Scientist: The target is a YgiT-type zinc finger domain-containing protein from unclassified Candidatus Altiarchaeales, possibly just one domain of it: MKKCAICGWKVKHKKVDIPALLKNKLLMIREVPADVCCECEEIYYTLEVARKLEAIEDKFMQGTIKPAPLKNAYELPLPA

The starting binder is a nanobody, numbered sequentially rather than by an antibody scheme: QVQLVESGGRLVQTGGSLRLSCAASGDTSRLYRMGWFRQAPGKEREFVAAINLILGRTYYADSVAGRFTISRDNAKNTVALQMNSLKPEDTAIYYCAARQRYMIPDEGYYWGQGTQVTVSS

In silico complex, binder last:
Amino acid sequence: MKKCAICGWKVKHKKVDIPALLKNKLLMIREVPADVCCECEEIYYTLEVARKLEAIEDKFMQGTIKPAPLKNAYELPLPA
Amino acid sequence: QVQLVESGGRLVQTGGSLRLSCAASGDTSRLYRMGWFRQAPGKEREFVAAINLILGRTYYADSVAGRFTISRDNAKNTVALQMNSLKPEDTAIYYCAARQRYMIPDEGYYWGQGTQVTVSS
Repeated sequence: MKKCAICGWKVKHKKVDIPALLKNKLLMIREVPADVCCECEEIYYTLEVARKLEAIEDKFMQGTIKPAPLKNAYELPLPA
Repeated sequence: QVQLVESGGRLVQTGGSLRLSCAASGDTSRLYRMGWFRQAPGKEREFVAAINLILGRTYYADSVAGRFTISRDNAKNTVALQMNSLKPEDTAIYYCAARQRYMIPDEGYYWGQGTQVTVSS
């Protein structure tokens, strides 16, 4: 696509890393091909890629794929 | 199906402040981004601000950066737009927008009905 469907600005095709929060589990899906708006940074996928992403989420929640642990991720509770 | 309800639009003076709110209801489990767009009479709809609901990153159009702040409210799936230092050129209908993850270009966004903001000189 050449223009963002939301704001009409130019989009660029590139690979992006996509976080998903699935029942309090953080999944990072890396190197996903997408069109990204240069202005509002909305992300668009082809139908094929979108269906693959949905299937990956389903398999992850079912436990049929085991992703690698996410490196350099940290949590910090608010101190009392 | 996601429904968006905006509130807070009204008439304010130049230099004034206003807070808009948007609440999402319905099937909100796949929402990943909420934001605001605006449309002035005779102009195309333009991006104002957005927030990523997963990691909290905020995005602003250059025309509002430093004056507007988008945030999540305490209520589930509610965002606010704090608008400071308002100018007459900020006069527009402000639309709340929400996006589910993994959208393709043919899938629409969810839009509210809009709330009017008028900034008098």

How does it sit?

Colleague: All the structures and outcomes here are model predictions, not measurements. The binder's Tyr32, Arg33, Arg99 and Tyr109 converge on the target's Glu42, while its Arg30, Arg101 and Tyr102 meet a helix bearing the target's Glu54 and Glu57. CDR2 lies against the target's Pro19, Leu21 and Glu41, and framework aromatics cover the target's Ile6 and Cys40. This design is our first baseline, and every replacement is in the binder.

Scientist: What does Arg99Leu, in CDR3, do to affinity?

Colleague: It lowers predicted affinity. Arg99 packs against the target's Glu42 and forms a salt bridge with it. Leucine cannot pair with that charge, which may matter here, but this design has no reliable pose to confirm the cause.

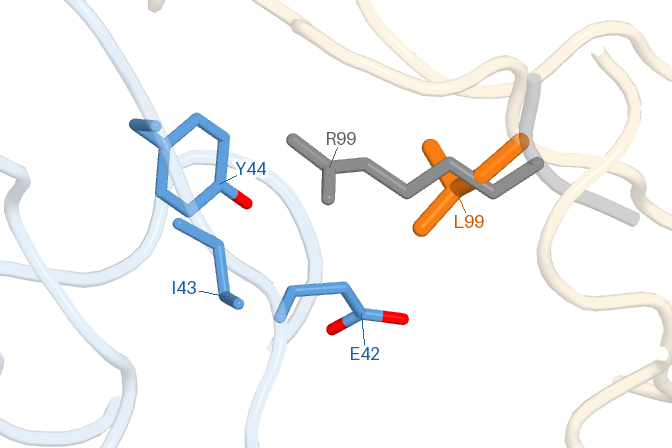
Arg99Leu near the target's Glu42, Ile43 and Tyr44, with the old side chain gray, the new one orange and target residues blue. The close-ups each come from a single predicted structure, whose polar contacts are dashed; a bond that most other predictions lack is treated as absent in the text.

Scientist: Is Met103Arg likely to gain or lose affinity?

Colleague: Likely to lose it. Met103, in CDR3, hydrogen bonds to the target's Tyr45, backbone to backbone. Arginine could in principle do the same, so that contact doesn't explain why the complex becomes uncertain.

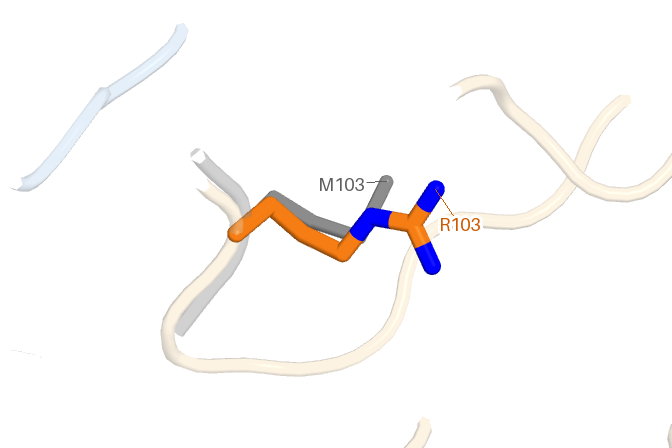
Met103Arg, with no target residue close enough to be drawn.

Scientist: Does Tyr102Leu make it bind better?

Colleague: No, it is predicted to bind worse. This CDR3 tyrosine rests against the target's Tyr45, Leu53, Glu54 and Glu57, and hydrogen bonds to Glu57. Leucine offers neither the broad ring nor the hydroxyl, and no dependable pose emerges.

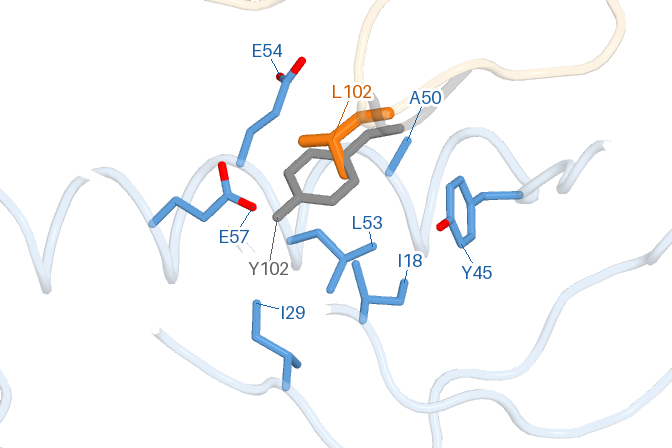
Tyr102Leu among the target's Tyr45, Leu53, Glu54 and Glu57.

Scientist: How is binding affected by Ile54Tyr?

Colleague: Negatively, in the prediction. Ile54, in CDR2, nestles against the target's nonpolar Pro19 and Leu21. Tyrosine may be too bulky for that spot, though its placement is unresolved.

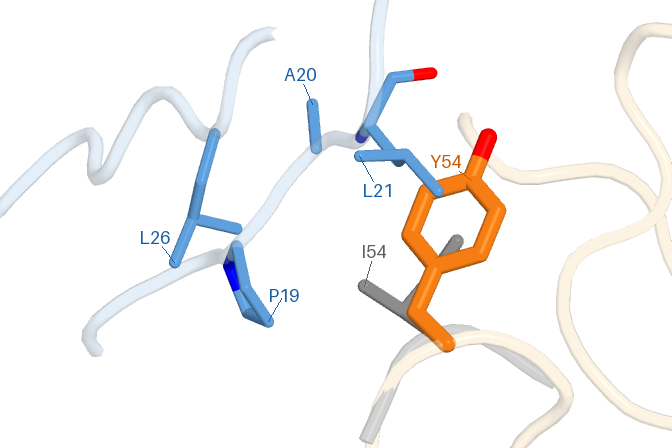
Ile54Tyr laid onto the baseline pose, by the target's Pro19, Ala20 and Leu21.

Scientist: How would binding shift with Arg101Met?

Colleague: It would probably not shift. Arg101, in CDR3, forms a salt bridge with the target's Glu57, whereas methionine packs against the target's Ala20. Either the new contact compensates or the bridge contributes little. The baseline keeps arginine.

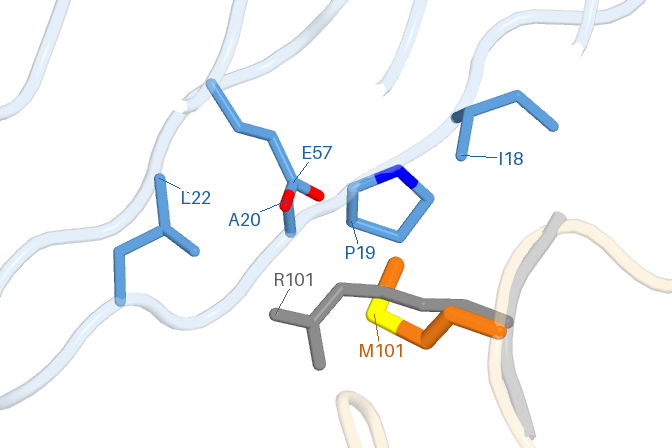
Arg101Met near the target's Ala20 and Glu57.

Scientist: Compared with the baseline, does Arg33Ser improve binding?

Colleague: No, predicted binding declines. Arg33, in CDR1, hydrogen bonds to the backbone of the target's Cys40 and Glu41, and both packs and pairs its charge with Glu42. Short, neutral serine presumably cannot span that site, and the binder finds no convincing position.

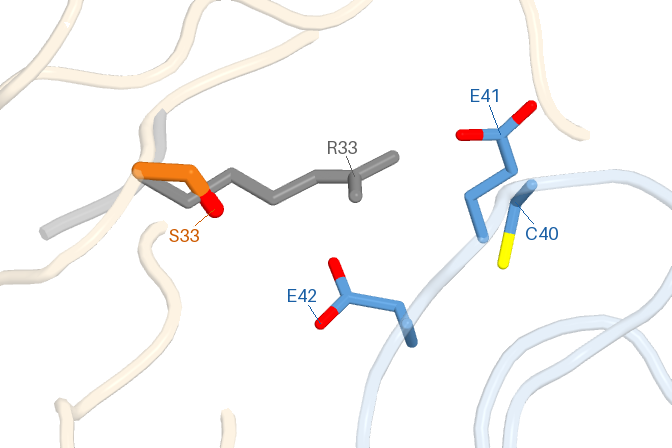
Arg33Ser laid onto the baseline pose, facing the target's Cys40, Glu41 and Glu42.

Scientist: What does Tyr32Arg do to affinity?

Colleague: It lowers the computed affinity, leaving the pose in doubt. Tyr32, in CDR1, hydrogen bonds to the target's Glu42. Arginine might seem a natural partner for glutamate, but the binder's Arg33 and Arg99 are already there, so more positive charge may crowd the site.

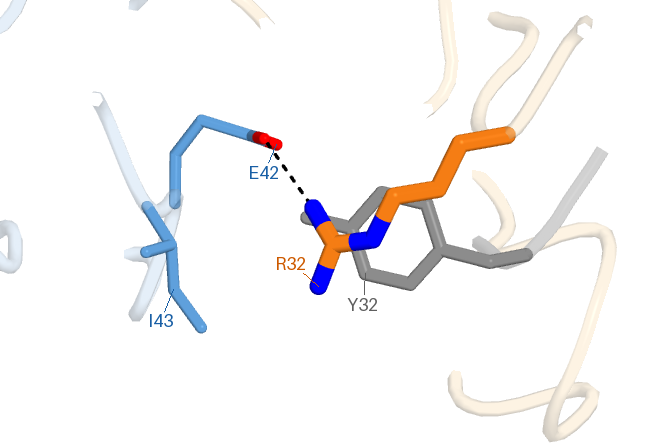
Tyr32Arg beside the target's Glu42 and Ile43.

Scientist: Would Tyr109Asp gain or lose affinity?

Colleague: It is expected to lose affinity. Tyr109, in CDR3, lies against the target's Ile6 and Glu42 and hydrogen bonds to the latter. No trustworthy pose results, but aspartate would remove the ring and bring negative charge toward an acid.

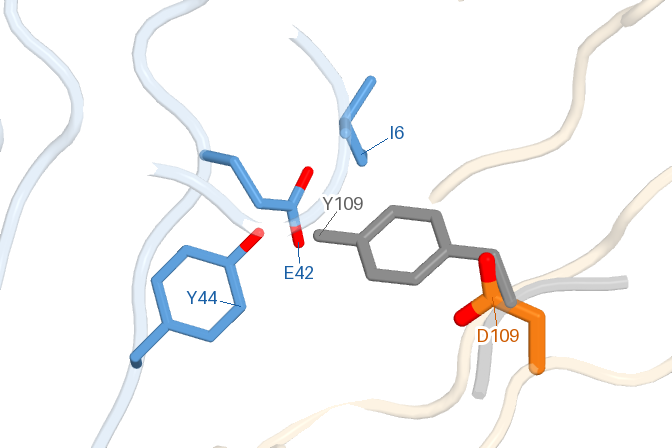
Tyr109Asp near the target's Ile6, Glu42 and Tyr44.

Scientist: Does Arg33Tyr bind better?

Colleague: No, modelled binding is worse, and the arrangement is unclear. Tyrosine is large and can donate a hydrogen bond, but it cannot reproduce arginine's salt bridge to the target's Glu42 together with the nearby backbone bonds. Size alone seems insufficient.

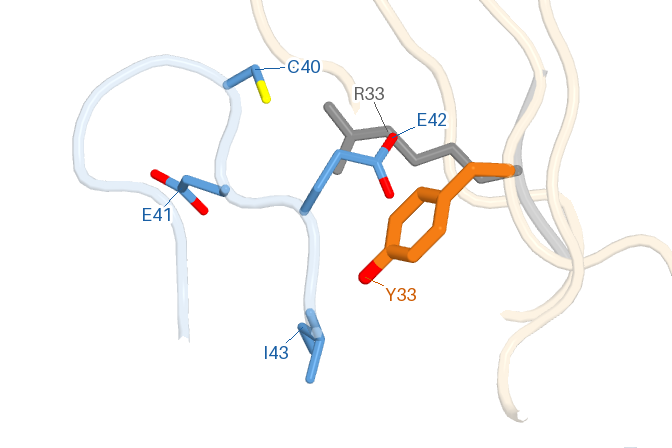
Arg33Tyr laid onto the baseline pose, near the target's Cys40, Glu41 and Glu42.

Scientist: How does Tyr102Asp affect binding?

Colleague: Negatively, according to the prediction, with no settled pose. The ring that covers the target's Leu53 gives way to a small acid near the target's Glu54 and Glu57. Lost packing and charge repulsion could both contribute.

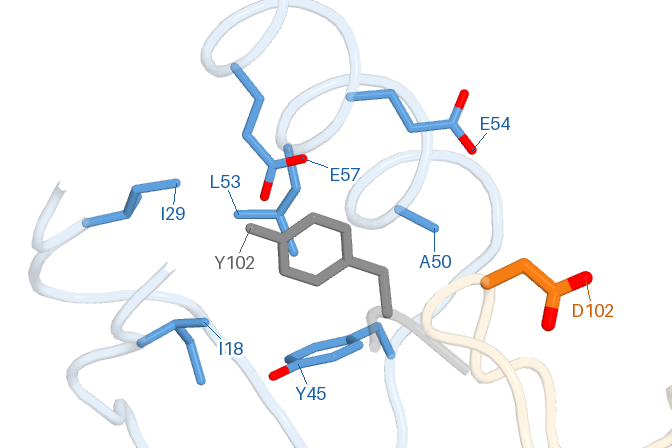
Tyr102Asp facing the target's Leu53, Glu54 and Glu57.

Scientist: How would binding shift if the binder took on Tyr102Ile?

Colleague: It would likely weaken. Again the complex is poorly defined, and isoleucine cannot hydrogen bond to the target's Glu57. With leucine and aspartate also falling short, I infer that this site suits tyrosine's combination of a flat ring and a polar tip.

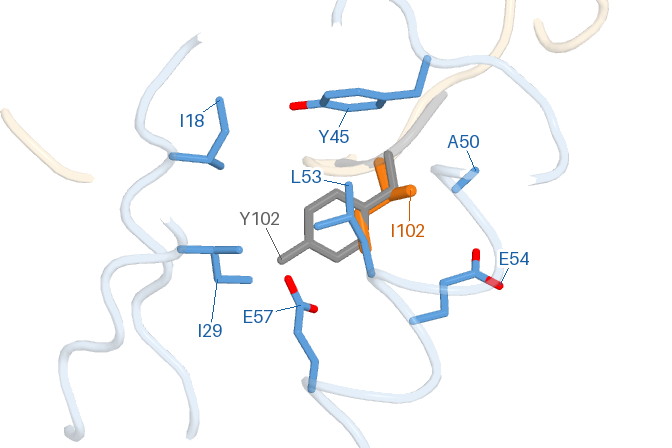
Tyr102Ile among the target's Tyr45, Leu53, Glu54 and Glu57.

Scientist: Is Tyr109Arg an improvement on the baseline?

Colleague: No, computed binding declines and the pose becomes unreliable. Arginine could complement the target's Glu42, yet it fares poorly, as aspartate does. Since either charge hurts, the ring's packing against the target's Ile6 may be what counts.

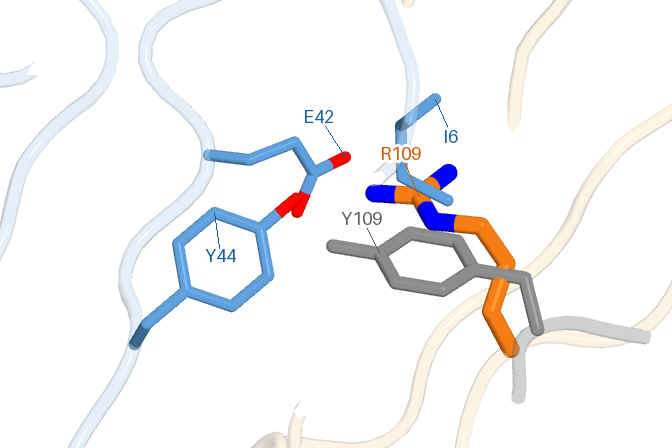
Tyr109Arg laid onto the baseline pose, near the target's Ile6, Glu42 and Tyr44.

Scientist: What does Asn52Glu do to affinity?

Colleague: It raises predicted affinity. Neither side chain at this CDR2 position touches the target consistently. Elsewhere, the binder's Arg57 loses its salt bridge to the target's Glu41, and its Tyr102 stops packing on the target's Tyr45. The contacts don't explain the gain, though an effect on the binder's own loops is possible. Glu52 joins the baseline.

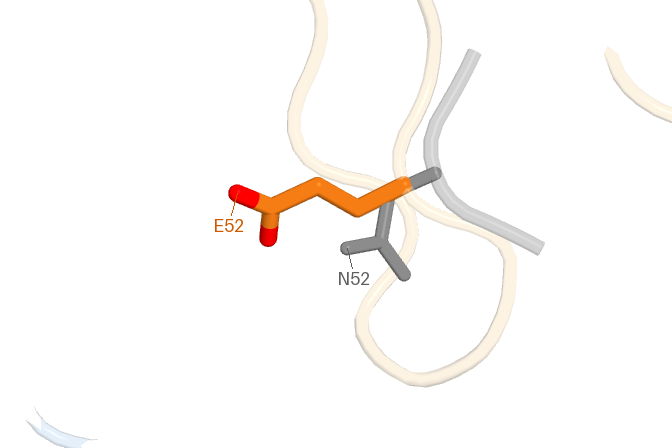
Asn52Glu, with no target residue near enough to be drawn.

Scientist: On that baseline, is Arg99Val likely to gain or lose affinity?

Colleague: Likely neither. Arg99 now packs against the target's Tyr44 as well as engaging Glu42, while valine only grazes Glu42. However, the binder's Met103 picks up packing on both, and its Tyr102 returns to the target's Tyr45, perhaps compensating. So the salt bridge looks dispensable here. The leucine design lacks Glu52, so the difference could lie in the side chain or the background. Arg99 stays.

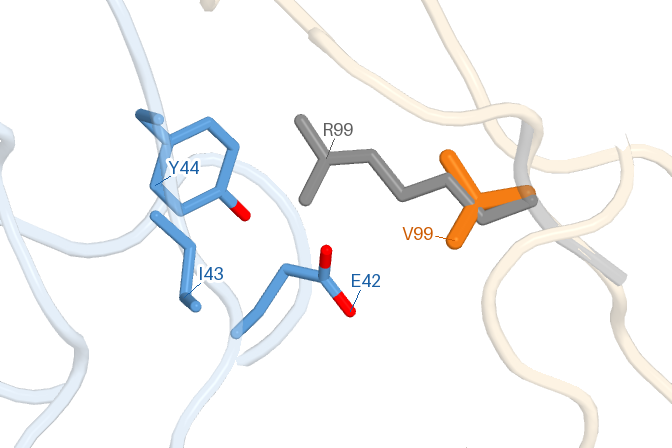
Arg99Val beside the target's Glu42, Ile43 and Tyr44.

Scientist: Does Tyr59Met make it bind better?

Colleague: No, predicted binding stays about the same. Methionine packs against the target's Glu41, as this CDR2 tyrosine does, and the binder's Arg57 recovers its salt bridge to that glutamate. The ring appears unnecessary, but the baseline is unchanged.

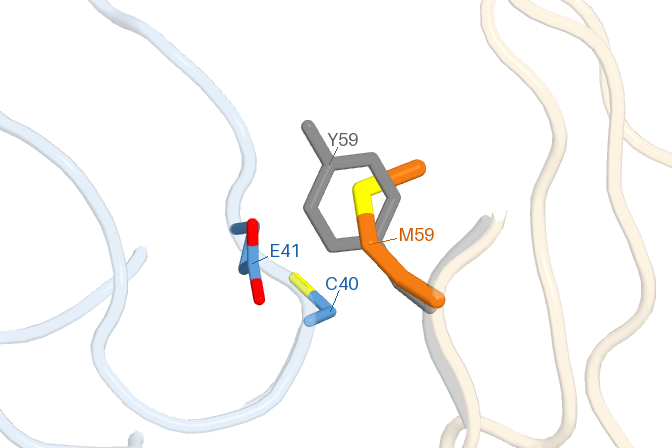
Tyr59Met next to the target's Cys40 and Glu41.

Scientist: How is binding affected by Arg33Ile?

Colleague: Very negatively, in the model, which cannot place the binder with confidence. Isoleucine's side chain offers nothing polar to the target's Glu42 or to the backbone of Cys40 and Glu41. Alongside serine and tyrosine, it suggests that this position needs arginine's reach, charge and hydrogen bonding together.

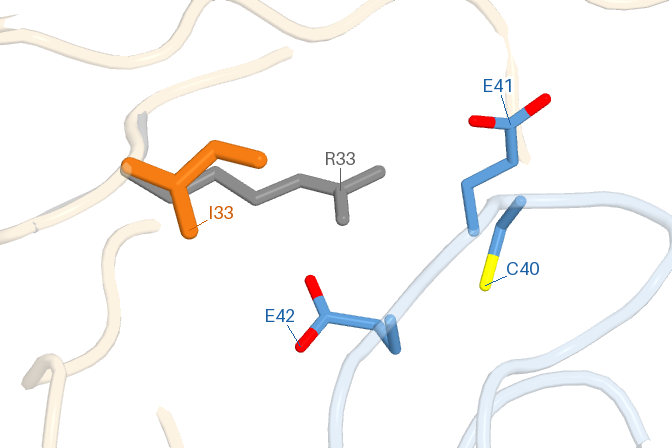
Arg33Ile laid onto the baseline pose, facing the target's Cys40, Glu41 and Glu42.

Scientist: How would binding shift with Tyr59Ile?

Colleague: It would probably strengthen. Isoleucine keeps the packing on the target's Glu41, and the binder's Arg57 regains its salt bridge there. Methionine restores that bridge too, without a gain, so the bridge alone is no explanation. The compact, branched shape may simply fit better. Ile59 joins Glu52 in the baseline.

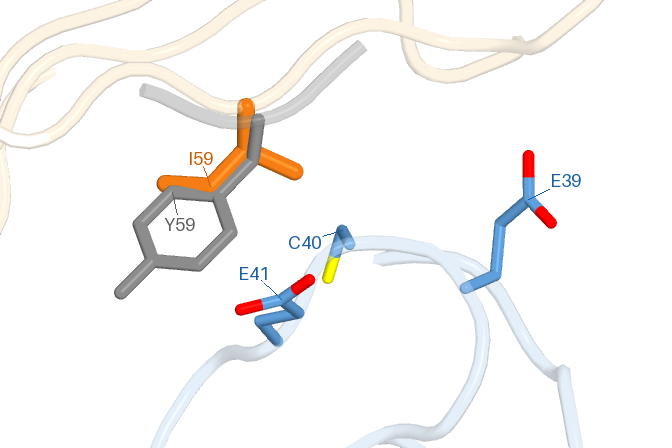
Tyr59Ile by the target's Glu39, Cys40 and Glu41.

Scientist: Against that baseline, does Ile104Gly improve binding?

Colleague: Yes, predicted binding improves. Ile104, in CDR3, packs against the target's Tyr45 and Leu47, whereas glycine just brushes Tyr44 and Tyr45. Meanwhile, the binder's Tyr32 and Arg99 gain hydrogen bonds to the backbone of the target's Ile43. Less bulk or more flexibility may let the loop settle against that strand. Gly104 is carried forward.

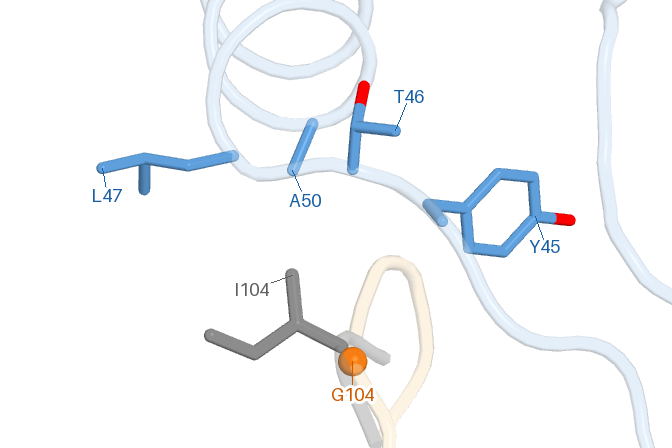
Ile104Gly near the target's Tyr45, Thr46 and Leu47.

Scientist: What does Arg99Glu do to affinity?

Colleague: It lowers predicted affinity sharply, and no credible pose remains. In this baseline, Arg99 pairs with the target's Glu42, packs against Glu42 and Tyr44, and bonds to the Ile43 backbone. Glutamate would put like charges face to face. Given the tolerance for valine earlier, repulsion may matter more than the missing bridge, though the baselines differ.

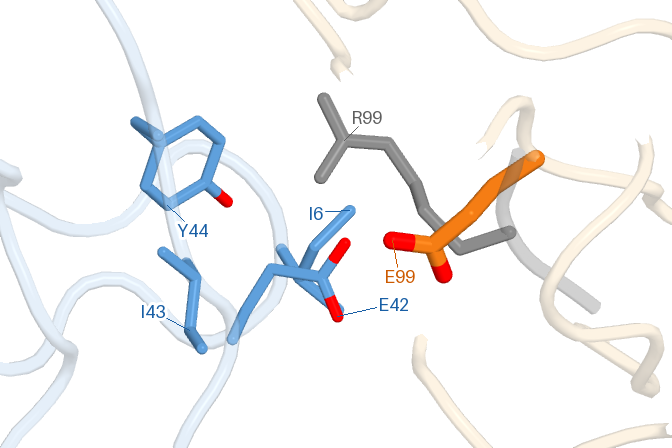
Arg99Glu near the target's Glu42, Ile43 and Tyr44.

Scientist: Which design is best overall?

Colleague: The one combining Asn52Glu, Tyr59Ile and Ile104Gly. It is predicted to bind far better than the starting design, with a confidently modelled interface: QVQLVESGGRLVQTGGSLRLSCAASGDTSRLYRMGWFRQAPGKEREFVAAIELILGRTIYADSVAGRFTISRDNAKNTVALQMNSLKPEDTAIYYCAARQRYMGPDEGYYWGQGTQVTVSS

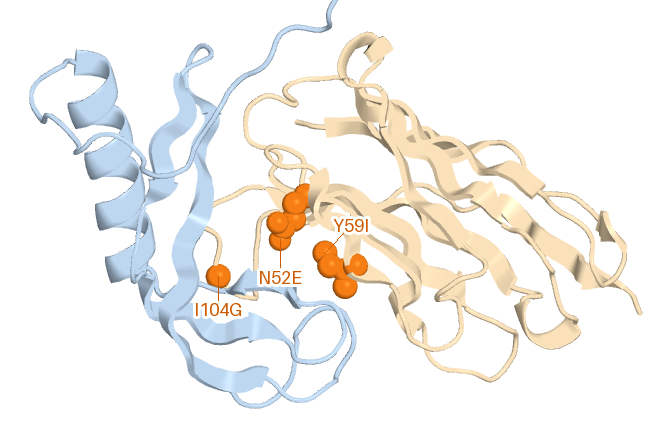
The final complex, with the target pale blue, the binder pale orange and the side chains that differ from the start as orange spheres.

Scientist: So what does this target want from a binder?

Colleague: The predictions favor a binder organized around the target's Glu42 and the neighboring backbone. On the binder, that means arginine at 33 and tyrosine at 32. Arginine also suits 99, although valine is tolerated in one background.

Around that center, they favor the binder's Tyr102 against the target's helix, Tyr109 over the target's Ile6, and Ile54 against the target's Pro19 and Leu21. Methionine is preferred to arginine at binder position 103, where the backbone pairs with the target's Tyr45, while 101 accepts either. The gains come from isoleucine at 59, glycine at 104 and, for reasons the contacts leave open, glutamate at 52.

The predictions argue against acids at binder positions 99, 102 and 109, which face the target's glutamates, against tyrosine at 54, and against trading the ring at 102 for an aliphatic chain. They also disfavor arginine at 32 or 109: even on this acidic surface, positive charge seems useful only where its geometry fits.